# A nanobody against Pcc1, mutation by mutation

The binder covers a surface where an exposed strand runs beside a helical face, with charged loops nearby. This surface belongs to transcription factor Pcc1 from Methanosarcinaceae, and the binder is a nanobody. Every structure and binding outcome here is computed, and none rests on a measured affinity.

Target sequence: MEATAESVFETDRAFLIYRSLMPEIETTVTERSEISLQVMGDKLTLKVIASDLISLRATMNTWLRLIQVAYEVLHTSMELQSS

Starting nanobody: EVQLVESGGGVVQPGGSLRLSCAASGFTLGRHSMYWYRQAAGIERELIASISYKGVLDYVKSVKGRFTISRDNSENTMYLQMNSLRAEDTGLYYCAKYDYVEFYIGTYEITEIAYWGQGTLVTVSS

Co-folded model of the target and the binder:
């Protein structure tokens, strides 16, 4: 284990963001990093452990974009976020 | 201890209305995001509505405009007003509270601390 990062998003929709990402996660296989999503109250936490800084950056960038998209879809409302 | 008790289910004709209650004890309901789920026979539970601790409401498309979630913090109770009921709304309705969820992507493991009621049955039949 060489590099770690943690990003915390404070939003009252943390659980809904997590739920909207579940289908993406279940169909994706990753061997580059250990990744977890945690929801506690209004905090959505992305935790990444990677073998090097290049892998860490790539993994963080990927998942930060996914979280941003999920948040924006919930903010513009509708069916995509509610399952 | 944390408990959730749903009530208000029953048999109703299509187009009818019901109001479900979720009475909470052991915690302050208004300080937590709360969720309504339903489960039809042979299907996994589906999230249908939520109210955030800040009062932000979210609904799935199939119930939006027909169902209204609310809460009464003085009664420590959340409600689901269901109007224009359809046969596909038949099922067991649960309220839920999540304290913690963590998902480990590489192993597909999920750890959660969640509380559910026993459910209240809604039957919409003609």
């Amino acid at each position: 284990m060489e590099a770690t990062a943690e990003s915390v998003f404070e939003t009252d929709r943390a659980f809904l963001i997590y739920r909207s990402l579940m289908p993406e996660i279940e169909t994706t296989v990753t061997e580059r990093s250990e990744i977890s999503l945690q929801v506690m109250g209004d905090k959505l936490t992305l935790k990444v452990i990677a073998s090097d800084l290049i892998s860490l950056r790539a993994t963080m960038n990927t998942w930060l974009r996914l979280i941003q998209v999920a948040y924006e879809v919930l903010h513009t409302s509708m069916e995509l976020q509610s399952s | 201890e944390v408990q959730l008790v749903e009530s208000g289910g029953g048999v109703v004709q299509p187009g009818g209305s019901l109001r479900l209650s979720c009475a909470a004890s052991g915690f302050t309901l208004g300080r937590h995001s709360m969720y309504w789920y339903r489960q039809a026979a042979g299907i996994e539970r589906e999230l249908i509505a939520s109210i955030s601790y800040k009062g932000v409401l979210d609904y799935v498309k199939s119930v939006k405009g027909r169902f209204t979630i609310s809460r009464d913090n003085s009664e420590n109770t959340m409600y689901l007003q269901m109007n224009s009921l359809r046969a596909e709304d038949t099922g067991l309705y649960y309220c839920a509270k999540y304290d913690y969820v963590e998902f480990y992507i590489g192993t597909y493991e999920i750890t959660e601390i969640a509380y559910w009621g026993q459910g209240t049955l809604v039957t919409v039949s003609s």

Residues are numbered sequentially along each chain, not by an antibody scheme. All mutations are in the binder, and each mutant is compared with the working design, the best one so far.

## CDR3 along the target's strand and helix

Problem: The binder's Glu102 hydrogen-bonds to target Ser36, touches Gln38 and forms a salt bridge with Lys47. What follows from changing glutamate 102 to leucine?

Solution: Predicted binding is weaker, and Glu102 stays. The model cannot place the mutant reliably, but a plausible cause is that leucine can supply neither the hydrogen bond nor the charge.

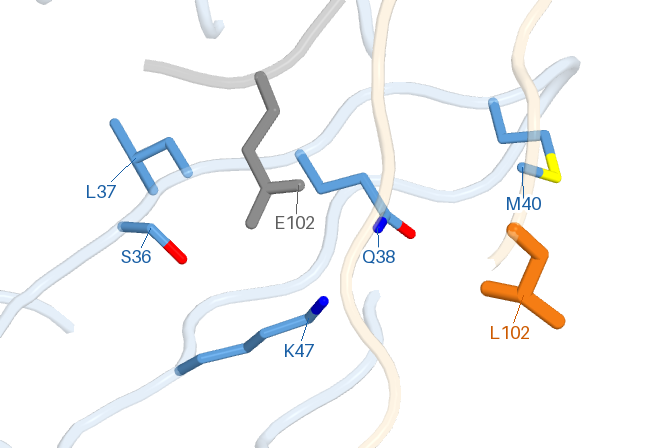
Glutamate 102 to leucine, overlaid on the working design's pose, with the old side chain gray, the new one orange and target residues, including Ser36, Gln38 and Lys47, blue. These views use one predicted model apiece and draw its polar contacts as dashes; the discussion ignores those that don't recur across predictions.

Problem: Binder Tyr100 lies against target Gln38 and Met40, hydrogen-bonding to the glutamine. How does tyrosine 100 to tryptophan fare?

Solution: The mutant ranks lower and is dropped. Its pose is uncertain; losing the hydroxyl, and with it the bond to target Gln38, may be the cost.

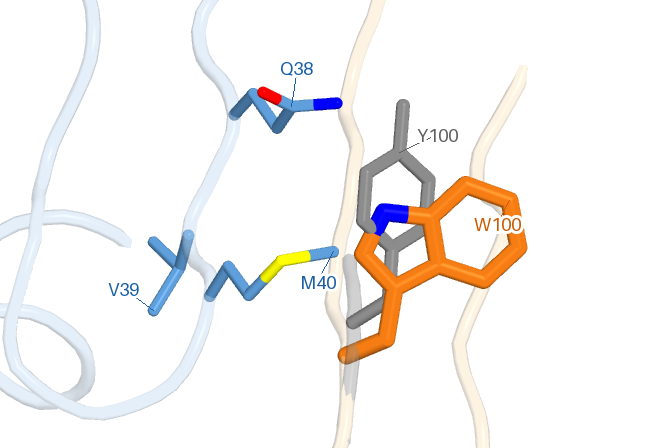
Tyrosine 100 to tryptophan, beside target Gln38, Val39 and Met40.

Problem: Binder Phe103 rests on the target's helical Tyr18, Met22 and Ile25, while its backbone pairs with target Leu37. What does phenylalanine 103 to valine do?

Solution: Predicted affinity is much higher, and Val103 enters the working design. It retains target Tyr18, Ile25 and the backbone bond, while binder Ile105 gains contact with target Thr28. A compact, beta-branched side chain favors strand geometry and may let CDR3 settle better between helix and strand.

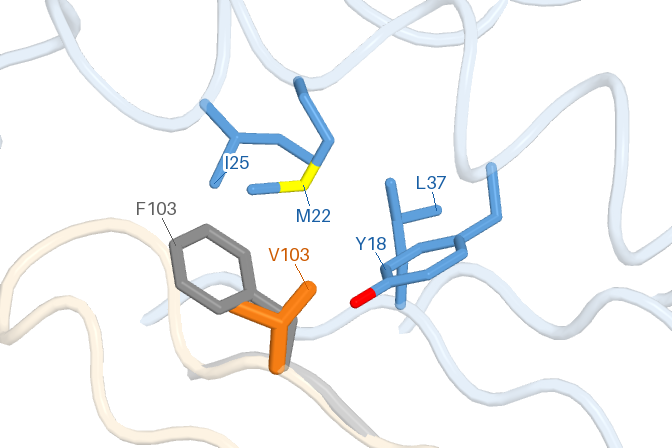
Phenylalanine 103 to valine, with target Tyr18, Met22, Ile25 and Leu37.

Problem: Binder Tyr108 now touches target Met22, Ile25 and Glu26, with a hydrogen bond to the glutamate. What comes of tyrosine 108 to isoleucine?

Solution: The ranking hardly moves, and Tyr108 remains. Isoleucine makes no lasting contact with the target, which suggests that the tyrosine's contacts add little overall.

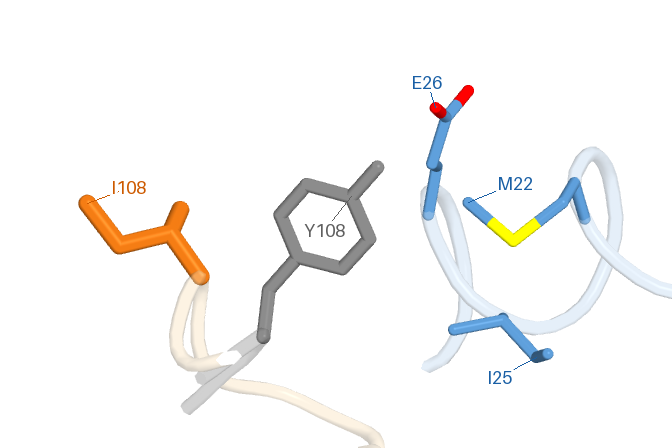
Tyrosine 108 to isoleucine, with target Met22, Ile25 and Glu26.

Problem: Binder Gly106 only grazes target Thr30. How does the model respond to glycine 106 to arginine?

Solution: Predicted binding is stronger, so Arg106 is carried forward. It forms a salt bridge with target Glu34, the likely source of the gain. Elsewhere, binder Val101 gains packing against target Val39, while binder Ile105 loses contact with target Leu37.

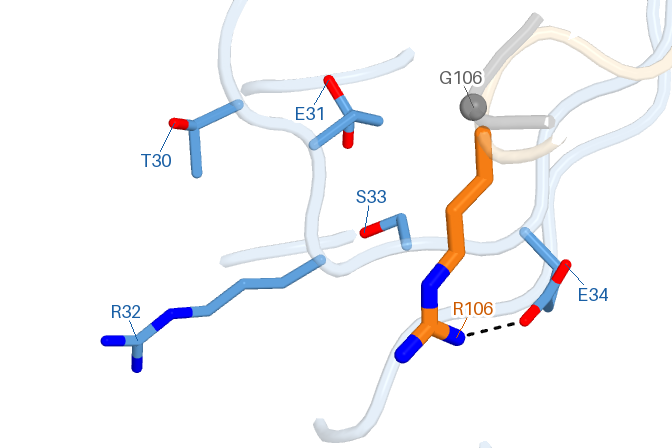
Glycine 106 to arginine, beside the target stretch from Thr30 to Glu34.

Problem: Binder Asp99 skims target Val39, Met40 and Gly41, while binder Val103 meets target Tyr18, Ile25 and the Leu37 backbone. What happens with aspartate 99 to glycine plus valine 103 to leucine?

Solution: By the model, this mutant is far less likely to bind, and neither mutation is kept. No dependable pose emerges. Glycine may loosen the loop and leucine may crowd the helix, but their effects cannot be separated.

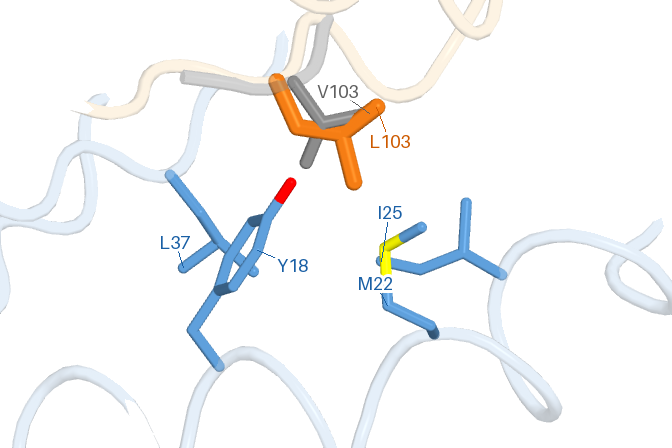
Valine 103 to leucine, with target Tyr18, Met22, Ile25 and Leu37.

Problem: Binder Ile105 sits among target Ile25, Thr28, Ile35 and Trp63, pairing its backbone with Ile35. What is the effect of isoleucine 105 to threonine?

Solution: Predicted affinity is lower, so Ile105 stays. Threonine adds a hydrogen bond to the backbone of target Ile35 but loses Thr28 and Trp63, and binder Glu102 no longer packs against target Ser36. This largely hydrophobic pocket probably needs filling more than it needs another polar bond.

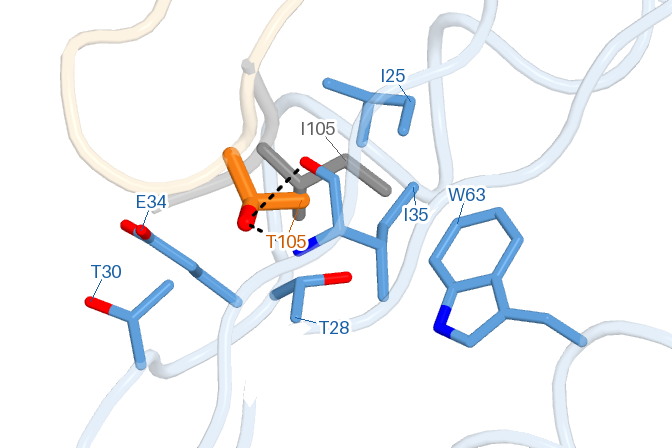
Isoleucine 105 to threonine, among target Ile25, Thr28, Ile35 and Trp63.

## The margins of the interface

Problem: Binder Leu57, in CDR2, has no consistent partner on the target. What does leucine 57 to tyrosine bring?

Solution: Predicted binding is about the same, and Leu57 is retained. Tyrosine finds no partner either, which probably explains the indifference.

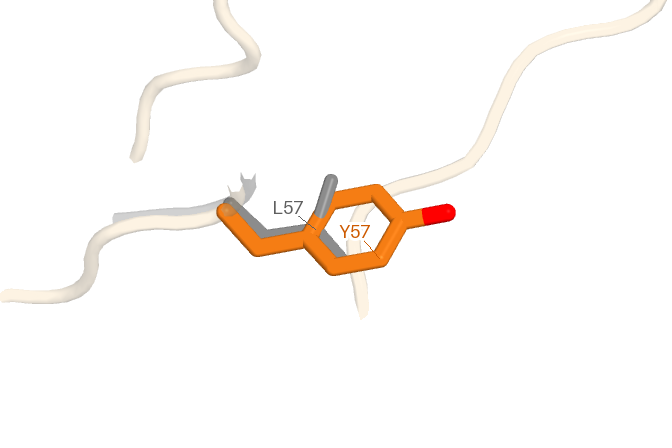
Leucine 57 to tyrosine, with no target residue near enough to draw.

Problem: Binder Asp99 makes only glancing contact with target Val39, Met40 and Gly41. Where does aspartate 99 to leucine rank?

Solution: It ranks lower and is set aside. Leucine brushes the same residues, so the contacts do not explain the result.

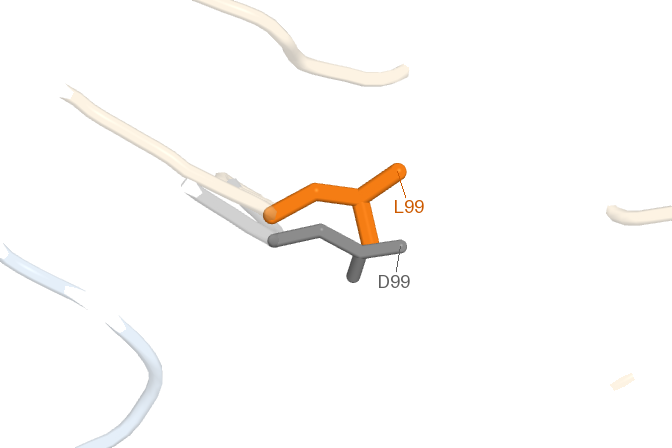
Aspartate 99 to leucine, with no target residue close enough to appear.

## The target's strand and the patches beside it

Problem: Binder Tyr35 in CDR1 touches target Phe15, and binder Tyr104 touches target Ser36. What results from tyrosine 35 to isoleucine with tyrosine 104 to tryptophan?

Solution: Predicted binding is far weaker, and both tyrosines stay. The isoleucine still meets target Phe15, and the tryptophan spreads over target Glu34, Ile35, Ser36 and Ile49. However, binder Lys54 and Val101 lose their packing against target Asp12 and Val39, respectively, and binder Glu102 loses its bond to target Ser36. Either mutation could be unsettling the wider fit.

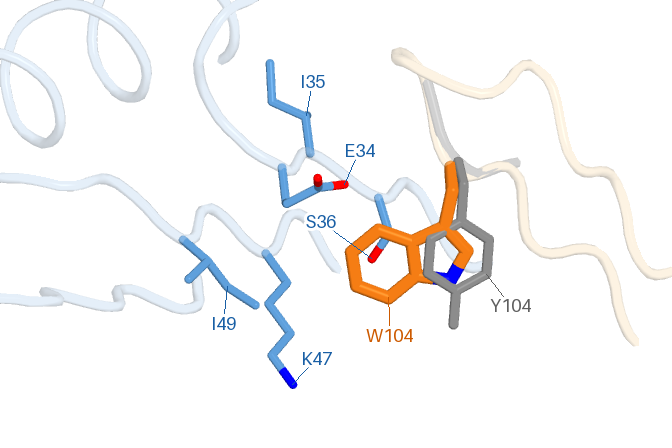
Tyrosine 104 to tryptophan, with target Glu34, Ile35, Ser36 and Ile49.

Problem: Binder Tyr100 still bonds to target Gln38 and leans on Met40. How does tyrosine 100 to arginine compare?

Solution: The model finds it less likely to bind, and Tyr100 remains. Arginine keeps only target Met40. Binder Tyr37 and Glu112 gain hydrogen bonds to target Arg19 and Tyr18, respectively, but binder Glu102 lets go of target Ser36 and binder Val101 loses packing against target Val39. As with tryptophan, the likely drawback is a poorer fit around target Gln38.

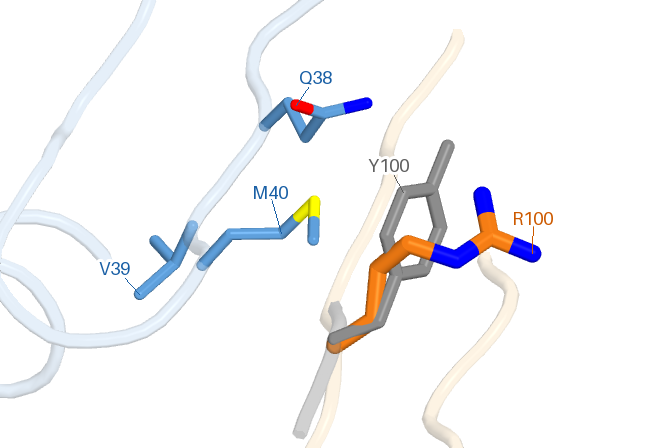
Tyrosine 100 to arginine, beside target Gln38, Val39 and Met40.

Problem: Binder Ser52 hydrogen-bonds to target Asp12, while binder Glu102 bonds to target Ser36 and touches Gln38. What about serine 52 to asparagine together with glutamate 102 to aspartate?

Solution: The pair ranks far lower and is discarded. The model settles on no trustworthy pose. Both mutations preserve polarity but alter reach, so misplaced hydrogen bonds are a possible cause at either site.

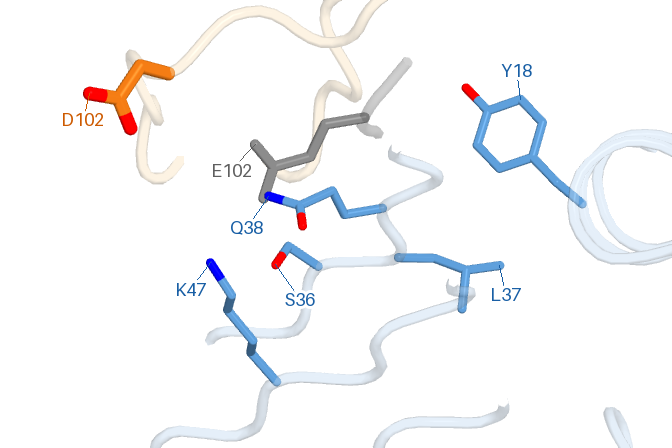
Glutamate 102 to aspartate, overlaid on the working design's pose, with target Ser36, Gln38 and Lys47.

Problem: Binder Val103 nestles against target Tyr18 and Ile25, and binder Tyr104 covers target Ser36. How do valine 103 to glutamine and tyrosine 104 to asparagine fare together?

Solution: Predicted affinity is much lower, leaving the working design as it is. Glutamine keeps the backbone bond to target Leu37 and touches Met22 and Ile25 but not Tyr18; asparagine scarcely reaches target Ser36. Binder Glu102 and Tyr108 also lose some packing, though binder Val56 gains target Arg13. Polar residues may suit this stretch poorly, but neither is tested alone.

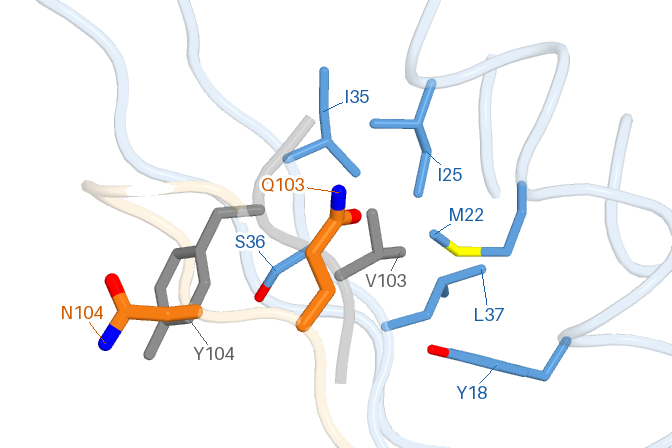
Valine 103 to glutamine and tyrosine 104 to asparagine, with target Tyr18, Met22, Ile25 and Ser36.

## CDR2 and the target's charged loops

Problem: Binder Asp58 forms a salt bridge with target Arg13 and touches Leu16. What does aspartate 58 to tyrosine do?

Solution: Predicted affinity is essentially unchanged, so Asp58 stays. Tyrosine gives up the salt bridge and lies against target Leu16, Leu74, Ser77 and Met78. Binder Gly55 and Leu57 gain backbone bonds to target Gln81 and Glu79, respectively, while binder Lys64 loses packing against that glutamine. Gains and losses appear to cancel.

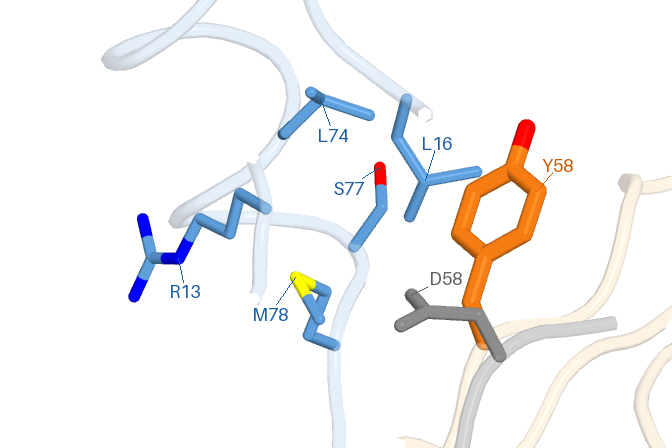
Aspartate 58 to tyrosine, with target Arg13, Leu16, Leu74, Ser77 and Met78.

Problem: Target Asp12 is touched lightly by binder Ser33 in CDR1 and more fully by binder Lys54. What follows from serine 33 to lysine plus lysine 54 to tyrosine?

Solution: Much weaker predicted binding rules the pair out. The mutant cannot be positioned with confidence. Added bulk near target Asp12 may be responsible, though each mutation's share is unknown.

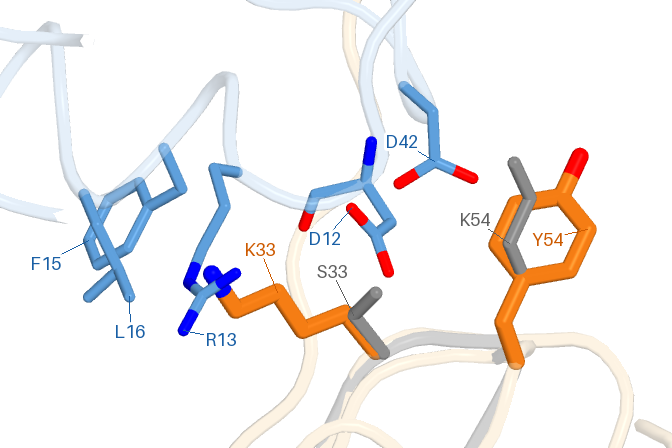
Serine 33 to lysine and lysine 54 to tyrosine, overlaid on the working design's pose, with target Asp12, Arg13, Phe15 and Asp42.

Problem: Binder Tyr53 rests against target Asp12 and Asp42, and binder Val56 against target Met78. Where does tyrosine 53 to threonine with valine 56 to arginine rank?

Solution: It ranks higher, and both mutations join the working design. Threonine hydrogen-bonds to target Asp42. Arginine forms a salt bridge with target Asp12, although it also lies against the like-charged target Arg13. Better pairing with the acidic loops probably outweighs that repulsion, but neither mutation can be credited alone.

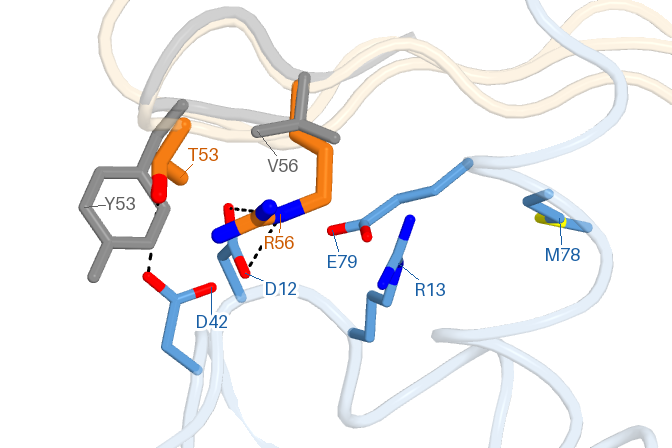
Tyrosine 53 to threonine and valine 56 to arginine, with target Asp12, Arg13, Asp42 and Met78.

## The bases of the binder's loops

Problem: Binder Ala114, at the base of CDR3, makes no regular contact with the target. What comes of alanine 114 to serine?

Solution: By the model, binding is about as likely as before, and Ala114 is kept. Serine also stays clear of the target, so its hydroxyl presumably has little to offer.

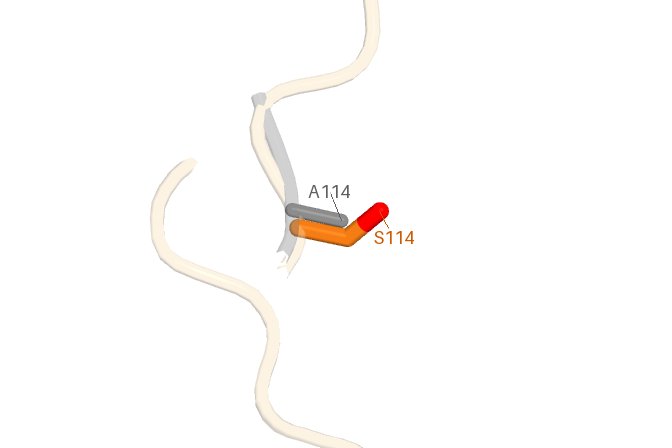
Alanine 114 to serine, with no target residue within drawing distance.

Problem: Binder Ser50, in CDR2, just brushes target Leu16. How does serine 50 to valine fare?

Solution: It ranks about level with the working design, which keeps Ser50. Valine reaches target Leu80, but that contact seems to count for little.

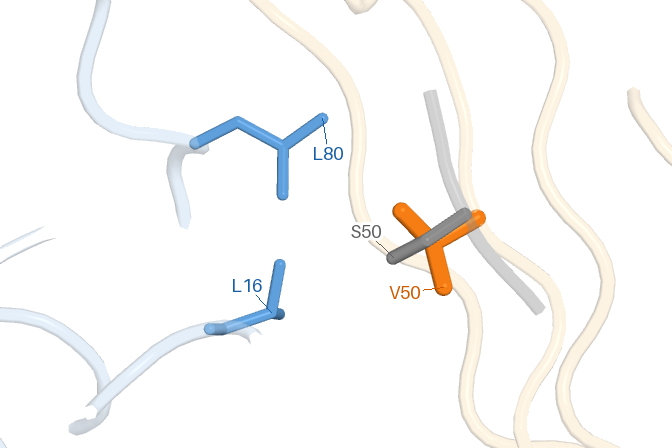
Serine 50 to valine, with target Leu16 and Leu80.

## The whole interface

The best design overall carries tyrosine 53 to threonine, valine 56 to arginine, phenylalanine 103 to valine and glycine 106 to arginine. It ranks far higher than the start, and its interface is modelled with confidence.

Final nanobody: EVQLVESGGGVVQPGGSLRLSCAASGFTLGRHSMYWYRQAAGIERELIASISTKGRLDYVKSVKGRFTISRDNSENTMYLQMNSLRAEDTGLYYCAKYDYVEVYIRTYEITEIAYWGQGTLVTVSS

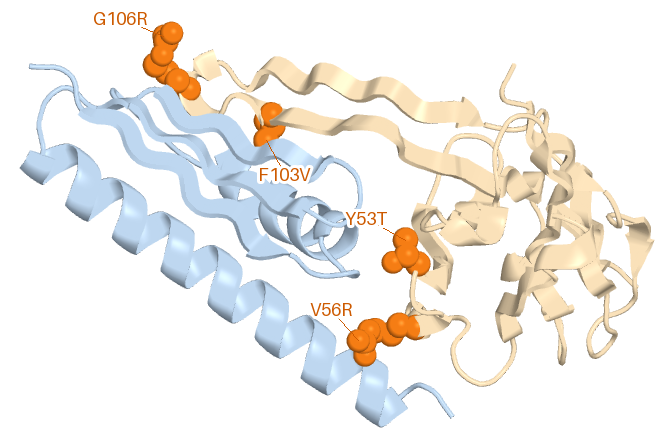
The whole final complex, with the target pale blue, the binder pale orange and side chains that differ from the start as orange spheres.

The predictions favor a CDR3 that runs along the target's exposed strand, with binder Val101, Val103 and Ile105 pairing backbones with target Val39, Leu37 and Ile35. Their side chains meet a largely hydrophobic surface, where binder position 103 does best with compact valine and position 105 with isoleucine, which reaches target Trp63. On the strand's more polar face, the model prefers binder Tyr100 at target Gln38, binder Glu102 at target Ser36 and binder Arg106 at target Glu34.

In CDR2, the predictions favor small hydrogen-bond donors at binder positions 52 and 53 and positive charges at 54 and 56, facing the target's acidic Asp12 and Asp42 patch, though this evidence comes from paired mutations. Binder positions 50, 57, 58, 108 and 114 tolerate the substitutions tried, without clear gain.

The predictions argue against a large ring at binder position 103, a small polar residue at 105, leucine in place of the acids at 99 or 102, and tryptophan or arginine at 100. They also discourage trading the fit along the target's strand for extra contacts elsewhere.